The binder covered a surface of the Arm DNA-binding domain-containing protein from Tateyamaria sp. where a helix ran beside a set of strands. Hydrophobic side chains filled the middle of this patch, and charged ones lined its edges.

Target sequence: MALHKLTDAKARNFKGTGKIGDGGGLWLVSQESGAKQWFARISIQGKRREIGLGGYPVVTLEMARRFALEARRVAKEGGEALFCCCSVNGGF

Starting binder: SEEEEVALIIALALARAIIRSKLPSKEEAIRLFLNIARPNFGKSPRLFRLAVRHGEEIIDYYYRNQ

Here is the predicted structure of the unmutated complex.
């Protein structure tokens, strides 16, 4: 599995219309306007979905990687992760 | 519903990632959450409100326990 293919320099210098991948489903998409956006392709409940992770450079490469990782983790855990980790009332 | 479950999964993932970034305040963390989450739900105000409610609860809980 090839991860962390991008560098800060590659993300900064990526221009034009298109997309470039970091591995693990994380992509940087550049638009004609020059705007760049992070996306994660994640399988949720057997369906491939694209999740927007915010704009470059406000969301840095490091942050985008963290977002994609957590999205993959939560998607694999499903609804149980929601009940176990985030319920204020369900915790003691 | 399937779409509500997806919305909650996205909210949890974003909130956890933001918490791990250890931003200096709850207000900054919630602002970042909203900015990232909003485009994912722009066509469904109901799903956005569900995601925001859940994500804000997670972030609030984290900062109350610091």
């Amino acid at each position: 599995m090839a991860l962390h293919k991008l560098t800060d320099a590659k993300a900064r210098n990526f221009k034009g219309t298109g997309k470039i991948g970091d591995g693990g489903g994380l992509w940087l998409v550049s638009q004609e306007s020059g705007a760049k956006q992070w996306f994660a392709r994640i399988s949720i409940q057997g369906k491939r979905r694209e999740i927007g992770l915010g704009g470059y450079p406000v969301v840095t490469l490091e942050m985008a990687r963290r977002f994609a990782l957590e999205a993959r983790r939560v998607a694999k855990e499903g609804g149980e992760a929601l009940f176990c980790c985030c319920s204020v009332n369900g915790g003691f | 519903s399937e779409e509500e479950e997806v919305a909650l999964i996205i909210a949890l993932a974003l909130a956890r990632a933001i918490i791990r970034s250890k931003l200096p305040s709850k207000e900054e963390a919630i602002r970042l959450f909203l900015n990232i989450a909003r485009p994912n739900f722009g066509k469904s105000p109901r799903l956005f409100r569900l995601a925001v409610r859940h994500g804000e609860e997670i972030i609030d809980y984290y900062y109350r326990n610091q």

The binder had three helices. Helix 1 made most of the contacts, with its acidic E2 facing target K47 and R49 and its nonpolar middle covering target I44, I51, F67, V74 and L82. Helix 2 reached target G52, L53 and F67.

Nothing was measured in a laboratory: the structures and outcomes were all computed. Each candidate carried several substitutions in the binder and was compared with the parent sequence, the best design up to that point.

The first candidate, I9D+I36L, was predicted to bind far worse. Binder I9 had rested against target I44 and V74, and I36 against target L53 and F67, but the candidate could not be placed reliably. The likelier culprit was the aspartate, since burying a charge among hydrocarbons is costly.

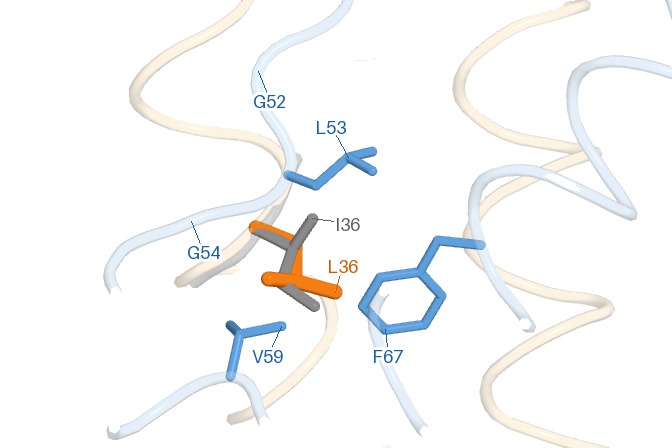
I36L near target L53 and F67, with the old side chain gray, the new one orange and target residues blue. Only one of the repeated predictions is pictured each time, with dashes for its possible hydrogen bonds; the text counts only contacts that most of the models share.

L14Y+H54I scored below the parent sequence. In helix 1, L14 had only grazed target L53, whereas tyrosine hydrogen-bonded to the backbone of target G52. In helix 3, isoleucine lost the histidine's faint contact with target L82. A new hydrogen bond thus did not guarantee a better design.

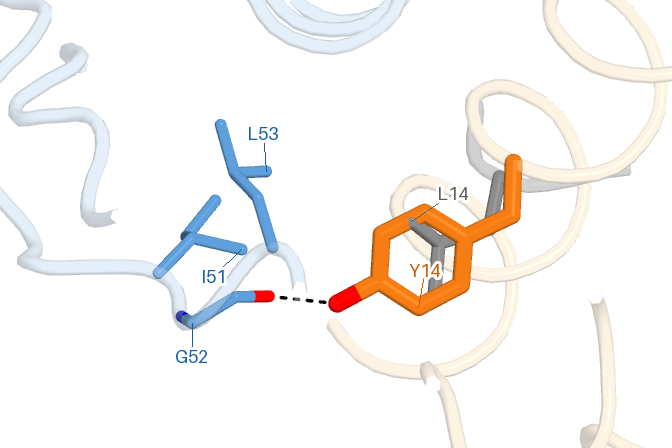
L14Y beside target I51, G52 and L53.

L8F+Y61W was predicted to be tolerated, with little net change. Phenylalanine kept the leucine's contact with target L82 and added V88, while tryptophan in helix 3 reached target F92, where tyrosine had made no lasting contact. The extra aromatic surface fitted, but the pair was not carried forward.

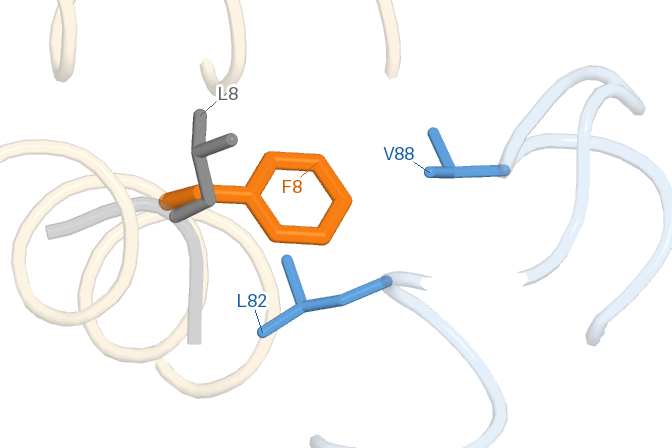
L8F with target L82 and V88.

The calculation disfavored L8P+L12M. Proline gave up target L82, and methionine only brushed target V74, where L12 had covered both V74 and L82. Proline also lacks the backbone NH that a helix needs. New contacts from binder L14 and L32 to target F67 and M63, respectively, apparently did not compensate.

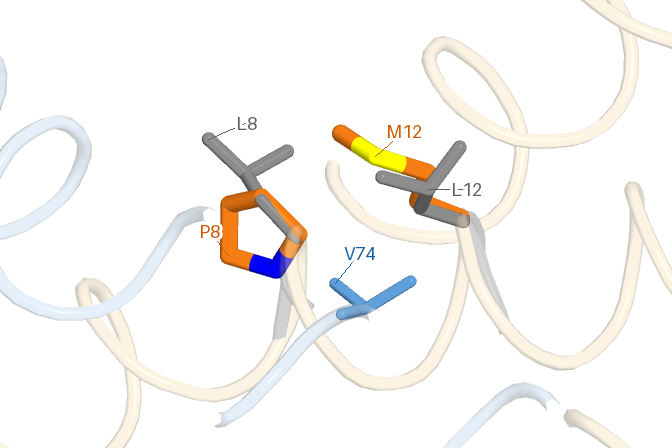
L8P+L12M near target V74, with the old binder laid onto the new pose.

E5K+A13G+I36L+I58V was predicted to bind worse. Lysine traded the hydrogen bond from E5 to target Q45 for contact with target F83. Glycine loosened the alanine's contact with target E70 and A71, and V58 in helix 3 just reached target V88. Binder L36 retained target L53 and F67, which supported the suspicion that I9D had caused the earlier disruption.

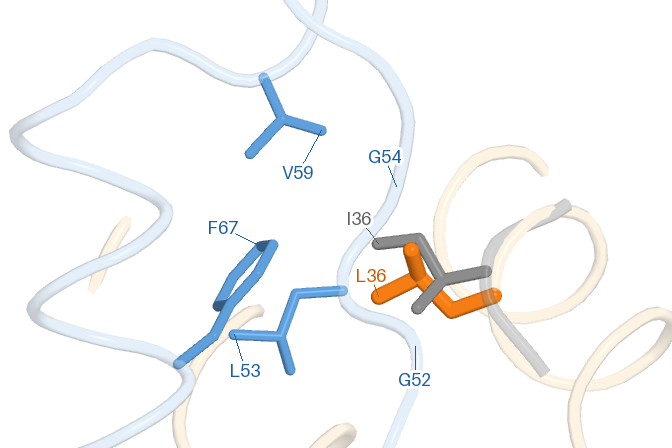
I36L among target G52, L53, G54, V59 and F67.

I18V+H54F scored above the parent sequence and replaced it. Histidine had scarcely met target L82, but phenylalanine settled against target L82, C85 and F92, a nonpolar cluster well suited to an aromatic ring. The shorter V18 drew back from target F67, and binder S21 lost its hydrogen bond to target R66. The contacts pointed to F54 as the source of the gain, although it was not tested alone.

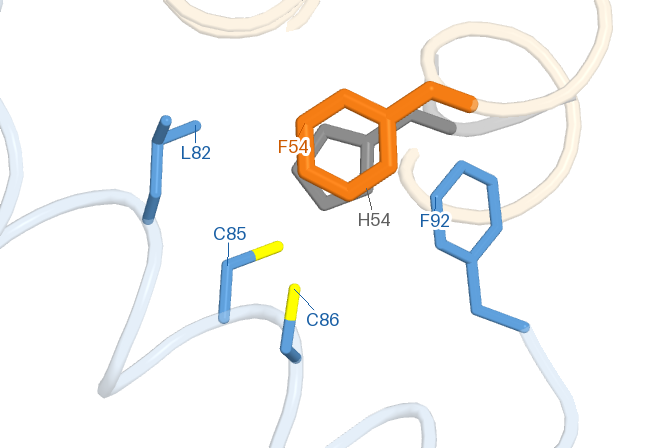
H54F with target L82, C85, C86 and F92.

L12S+E57L was predicted to be damaging. Binder L12 had lain across target V74, A81 and L82, and the small, polar serine left that patch largely uncovered, the probable cause. Position 57 in helix 3 had no consistent partner as either glutamate or leucine.

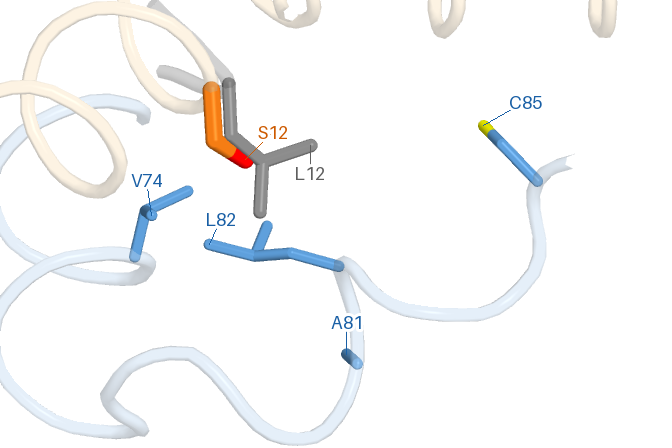
L12S facing target V74, A81, L82 and C85.

With L14F+R16T, the score fell far below that of the parent sequence. Phenylalanine made fuller contact with target I51 and L53 than leucine had. Threonine, however, lost the arginine's salt bridge to target E77 and most of its contact with target E70. The shortened reach may have mattered, though bulk at position 14 had now accompanied a decline twice.

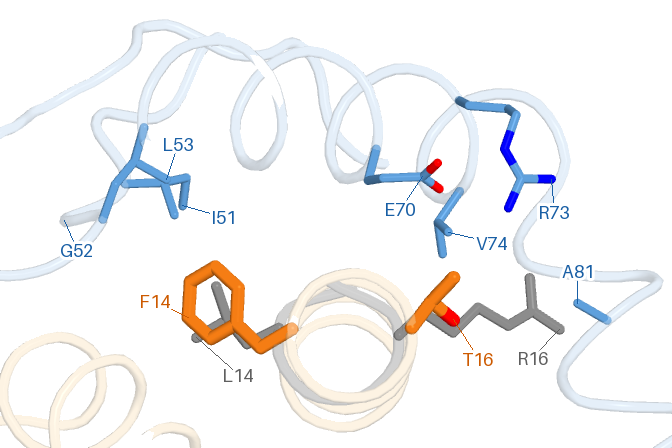
L14F+R16T with target I51, L53, E70 and R73 among the surrounding residues.

E2L+A17V was strongly disfavored by the calculation. Leucine touched target Q45 but could not replace the salt bridge from E2 to target K47. Valine met target F67 and E70 just as alanine had. Losing an acid beside basic residues was one plausible cost, and fitting a branched side chain into a tight space was another.

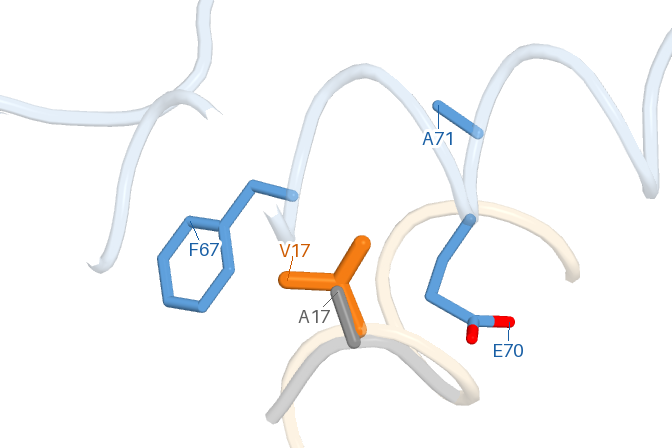
A17V against target F67, E70 and A71.

A13G+P39V was predicted to bind better and became the parent sequence. Glycine only skimmed target A71 and V74, which alanine had contacted directly. In helix 2, valine reached the target's F39 where proline had no regular partner, and binder N40 nestled against target G52. Since A13G had also appeared in a losing candidate, P39V or the combination may have been responsible.

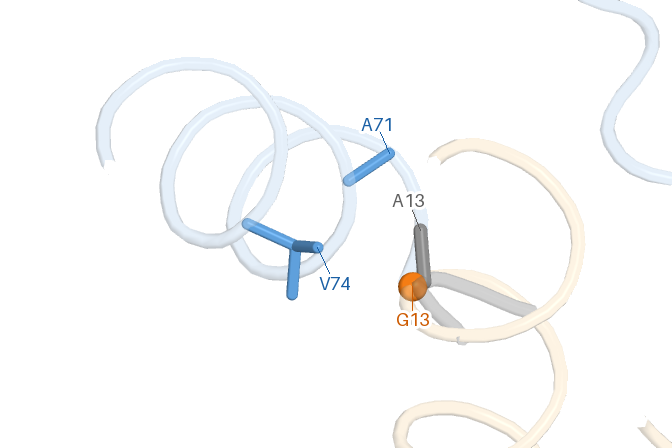
A13G opposite target A71 and V74.

For V6D+L12Y, the prediction was much worse binding. Aspartate exchanged the valine's nonpolar contact with target I44 and R49 for a salt bridge to R49. Tyrosine kept target V74 and A81 but shifted from L82 to C85, and binder R16 came close to the like-charged target R73. Either substitution could have been costly.

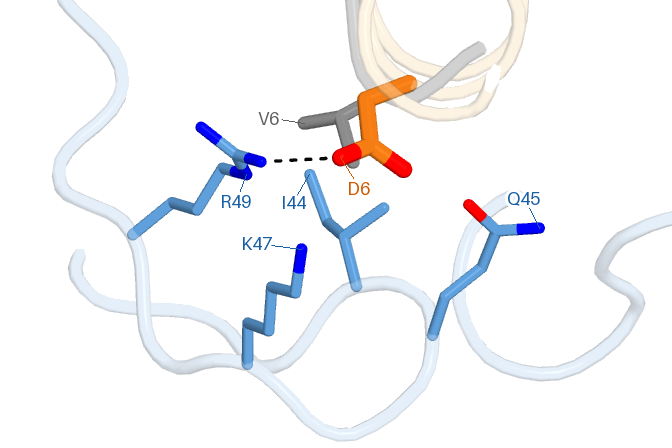
V6D near target I44, Q45, K47 and R49.

L12Y+E57R also scored below the parent sequence, though less steeply. Tyrosine again swapped target L82 for C85, and R57, like the glutamate before it, found no stable partner. Binder R16 gained a salt bridge to target E70, yet the shared tyrosine suggested that position 12 accommodated a large polar ring poorly.

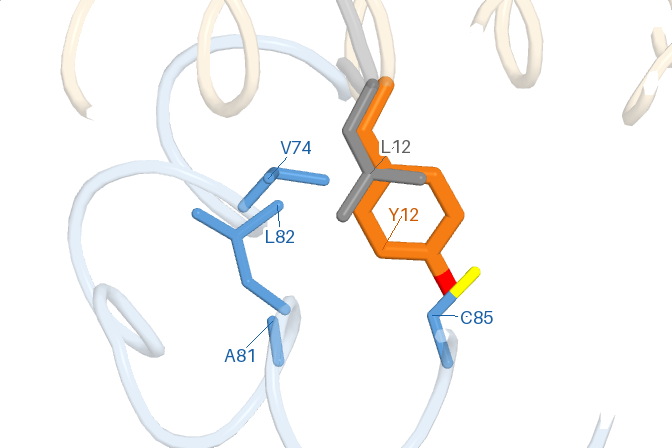
L12Y with target V74, A81, L82 and C85.

I10W+N40Y was predicted to be severely damaging. Binder I10 had fitted against target I44 and I51, and N40 had hydrogen-bonded to the backbone of target G52. No dependable complex emerged, perhaps because large rings left no room for close approach to the strands.

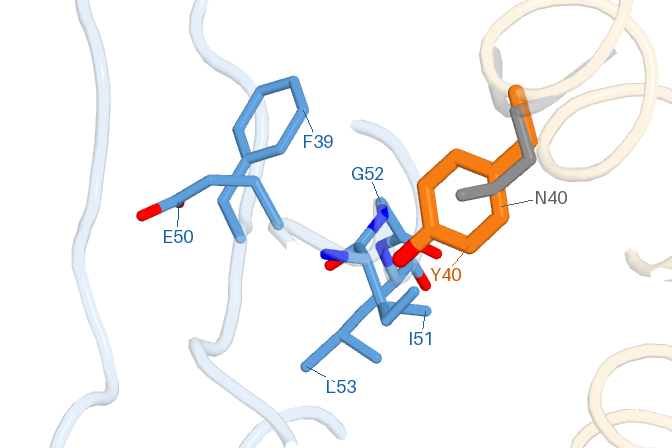
N40Y near target F39, I51 and G52, with the candidate laid onto the earlier design's pose.

The calculation went against R16Q+F54M. Glutamine preserved the arginine's contact with target E70, though without a positive charge, while methionine lost the ring's hold on target L82. This was consistent with a useful role for F54, but a cost from removing R16 could not be excluded.

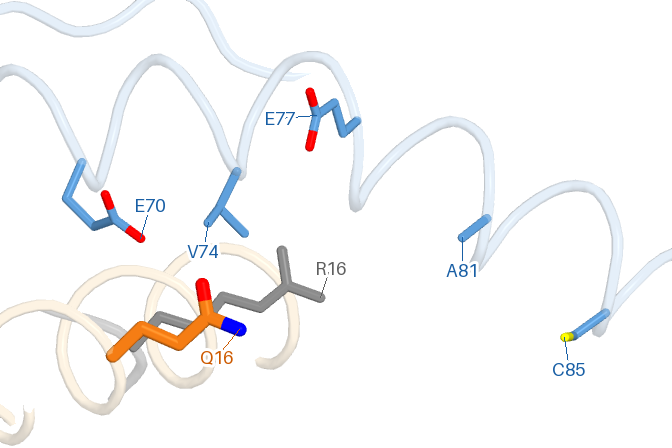
R16Q with target E70, V74 and E77.

A17V+L32G+I58M+Y61N scored far below the parent sequence and gave no trustworthy binding geometry. Of the replaced residues, only A17 had made firm contact, with target F67 and E70. Valine there was again suspect, but stripping L32 from helix 2 could also have weakened the binder's own fold.

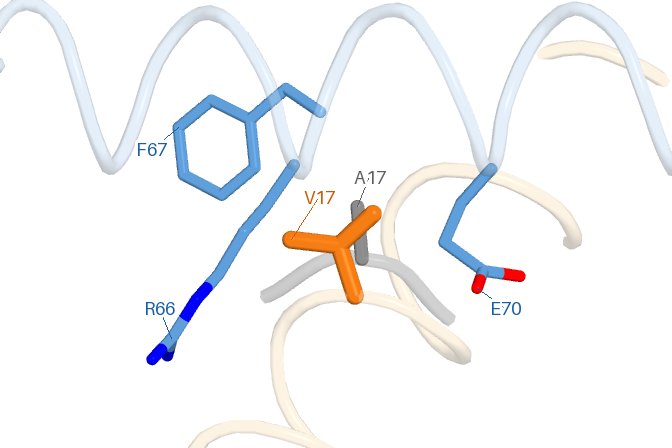
A17V beside target R66, F67 and E70.

E5R+L8M+I9V+I58V was predicted to bind much worse. Arginine lost the glutamate's hydrogen bond to target Q45, methionine kept the leucine's contact with target L82, and V58 lost a marginal contact with target C85. Binder V9 still met target I44, V74 and A75 but no longer Q45, G78 or L82, suggesting that this pocket needed the full length of isoleucine.

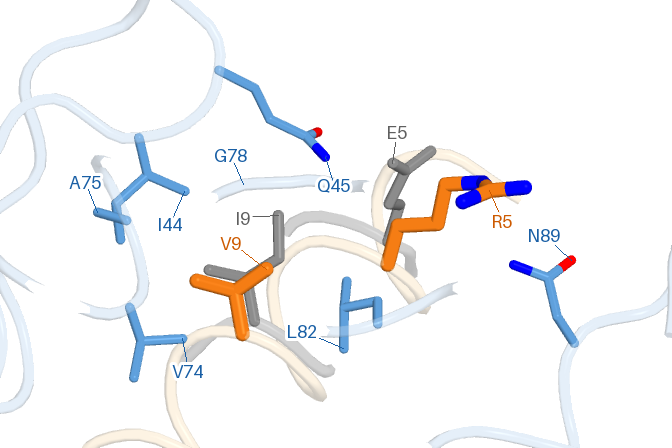
I9V+E5R with target I44, Q45, V74, A75 and L82.

The calculation heavily disfavored E5N+N40S. Binder E5 and N40 had hydrogen-bonded to target Q45 and the G52 backbone, respectively, and the candidate's placement was uncertain. Both replacements were polar but shorter, so they may have been unable to span the same gaps.

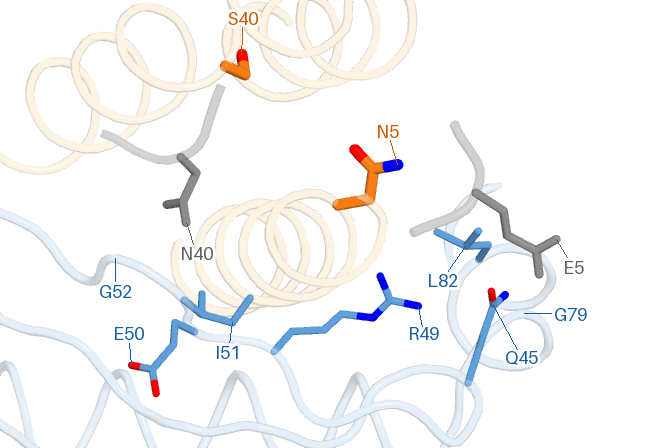
E5N+N40S near target Q45 and G52, with the candidate laid onto the earlier design's pose.

V6D+A17G+R20K+E57R was predicted to be advantageous and became the parent sequence. In place of the valine's nonpolar contacts, D6 formed salt bridges to target K47 and R49 and a hydrogen bond to target Q45, while binder E5 lost its own bond to Q45. Lysine kept the arginine's salt bridge to target E70 and added contact with target R66, and the previously unengaged position 57 now lay against target F92.

Glycine at position 17 touched the target only lightly, but binder V18 now met target F67 and S21 regained its hydrogen bond to target R66, as though the helices had moved closer. V6D and E57R had each lost alongside L12Y, so their value evidently depended on context.

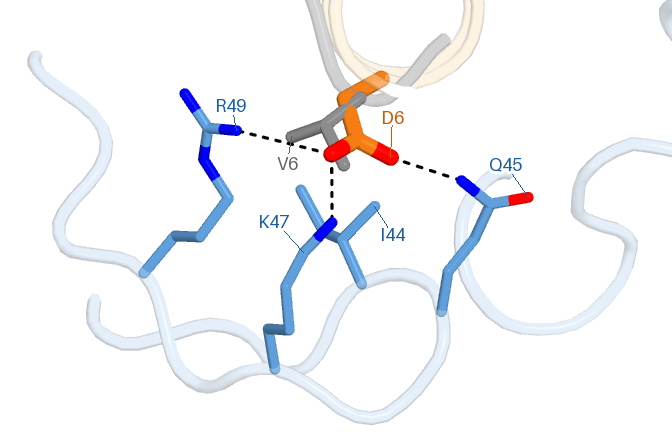
V6D with target I44, Q45, K47 and R49.

L12V+F54Y scored about level with the parent sequence and was not kept. Valine retained the leucine's contact with target V74 and added L82. Tyrosine exchanged the phenylalanine's packing against target L82 and F92 for a hydrogen bond to the F92 backbone, while binder R57 lost that same partner. Gains and losses may have cancelled.

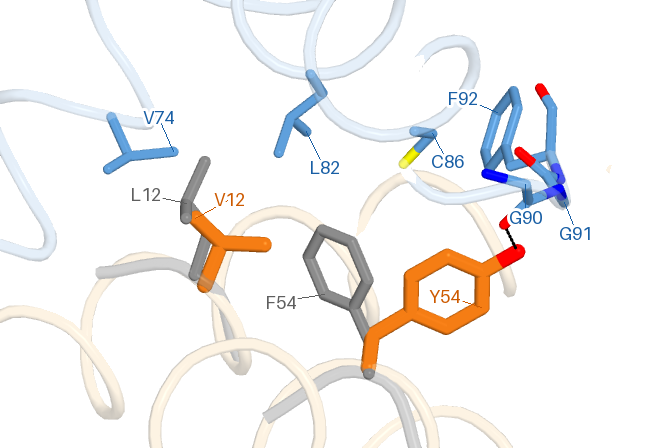
L12V+F54Y with target V74, L82 and F92.

The best design overall carried V6D+A13G+A17G+I18V+R20K+P39V+H54F+E57R. It had a confidently modelled interface and was predicted to bind far better than the starting binder.

Final binder: SEEEEDALIIALGLARGVIKSKLPSKEEAIRLFLNIARVNFGKSPRLFRLAVRFGERIIDYYYRNQ

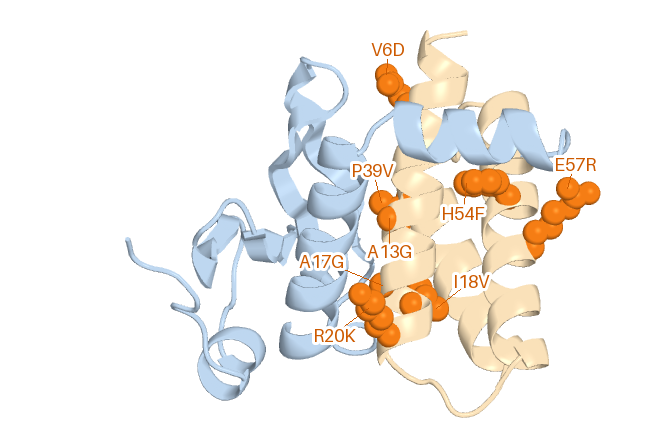
The final complex, with the target pale blue, the binder pale orange and side chains that differ from the start as orange spheres.

Because substitutions always came in groups, preferences at single positions remained inferences. The predictions favored a hydrophobic center, with binder I9 among target I44, V74, A75 and L82, I10 against target I44 and I51, and I36 against target L53 and F67. Leucine or valine suited position 12 over target V74, leucine or phenylalanine suited position 8, and an aromatic ring at 54 extended the interface toward target F92. Glycine at 13 and 17, facing the target helix, featured in the best design.

At the edges, the predictions favored acidic side chains at binder positions 2, 5 and 6 near target Q45, K47 and R49, and long basic ones at 16 and 20 near target E70. Binder N40 and S21 supplied hydrogen bonds to target G52 and R66. The calculation disfavored candidates with a charged or shortened residue at 9, large rings at 10 or 14, serine, methionine or tyrosine at 12, valine at 17, proline at 8, or a replacement for N40.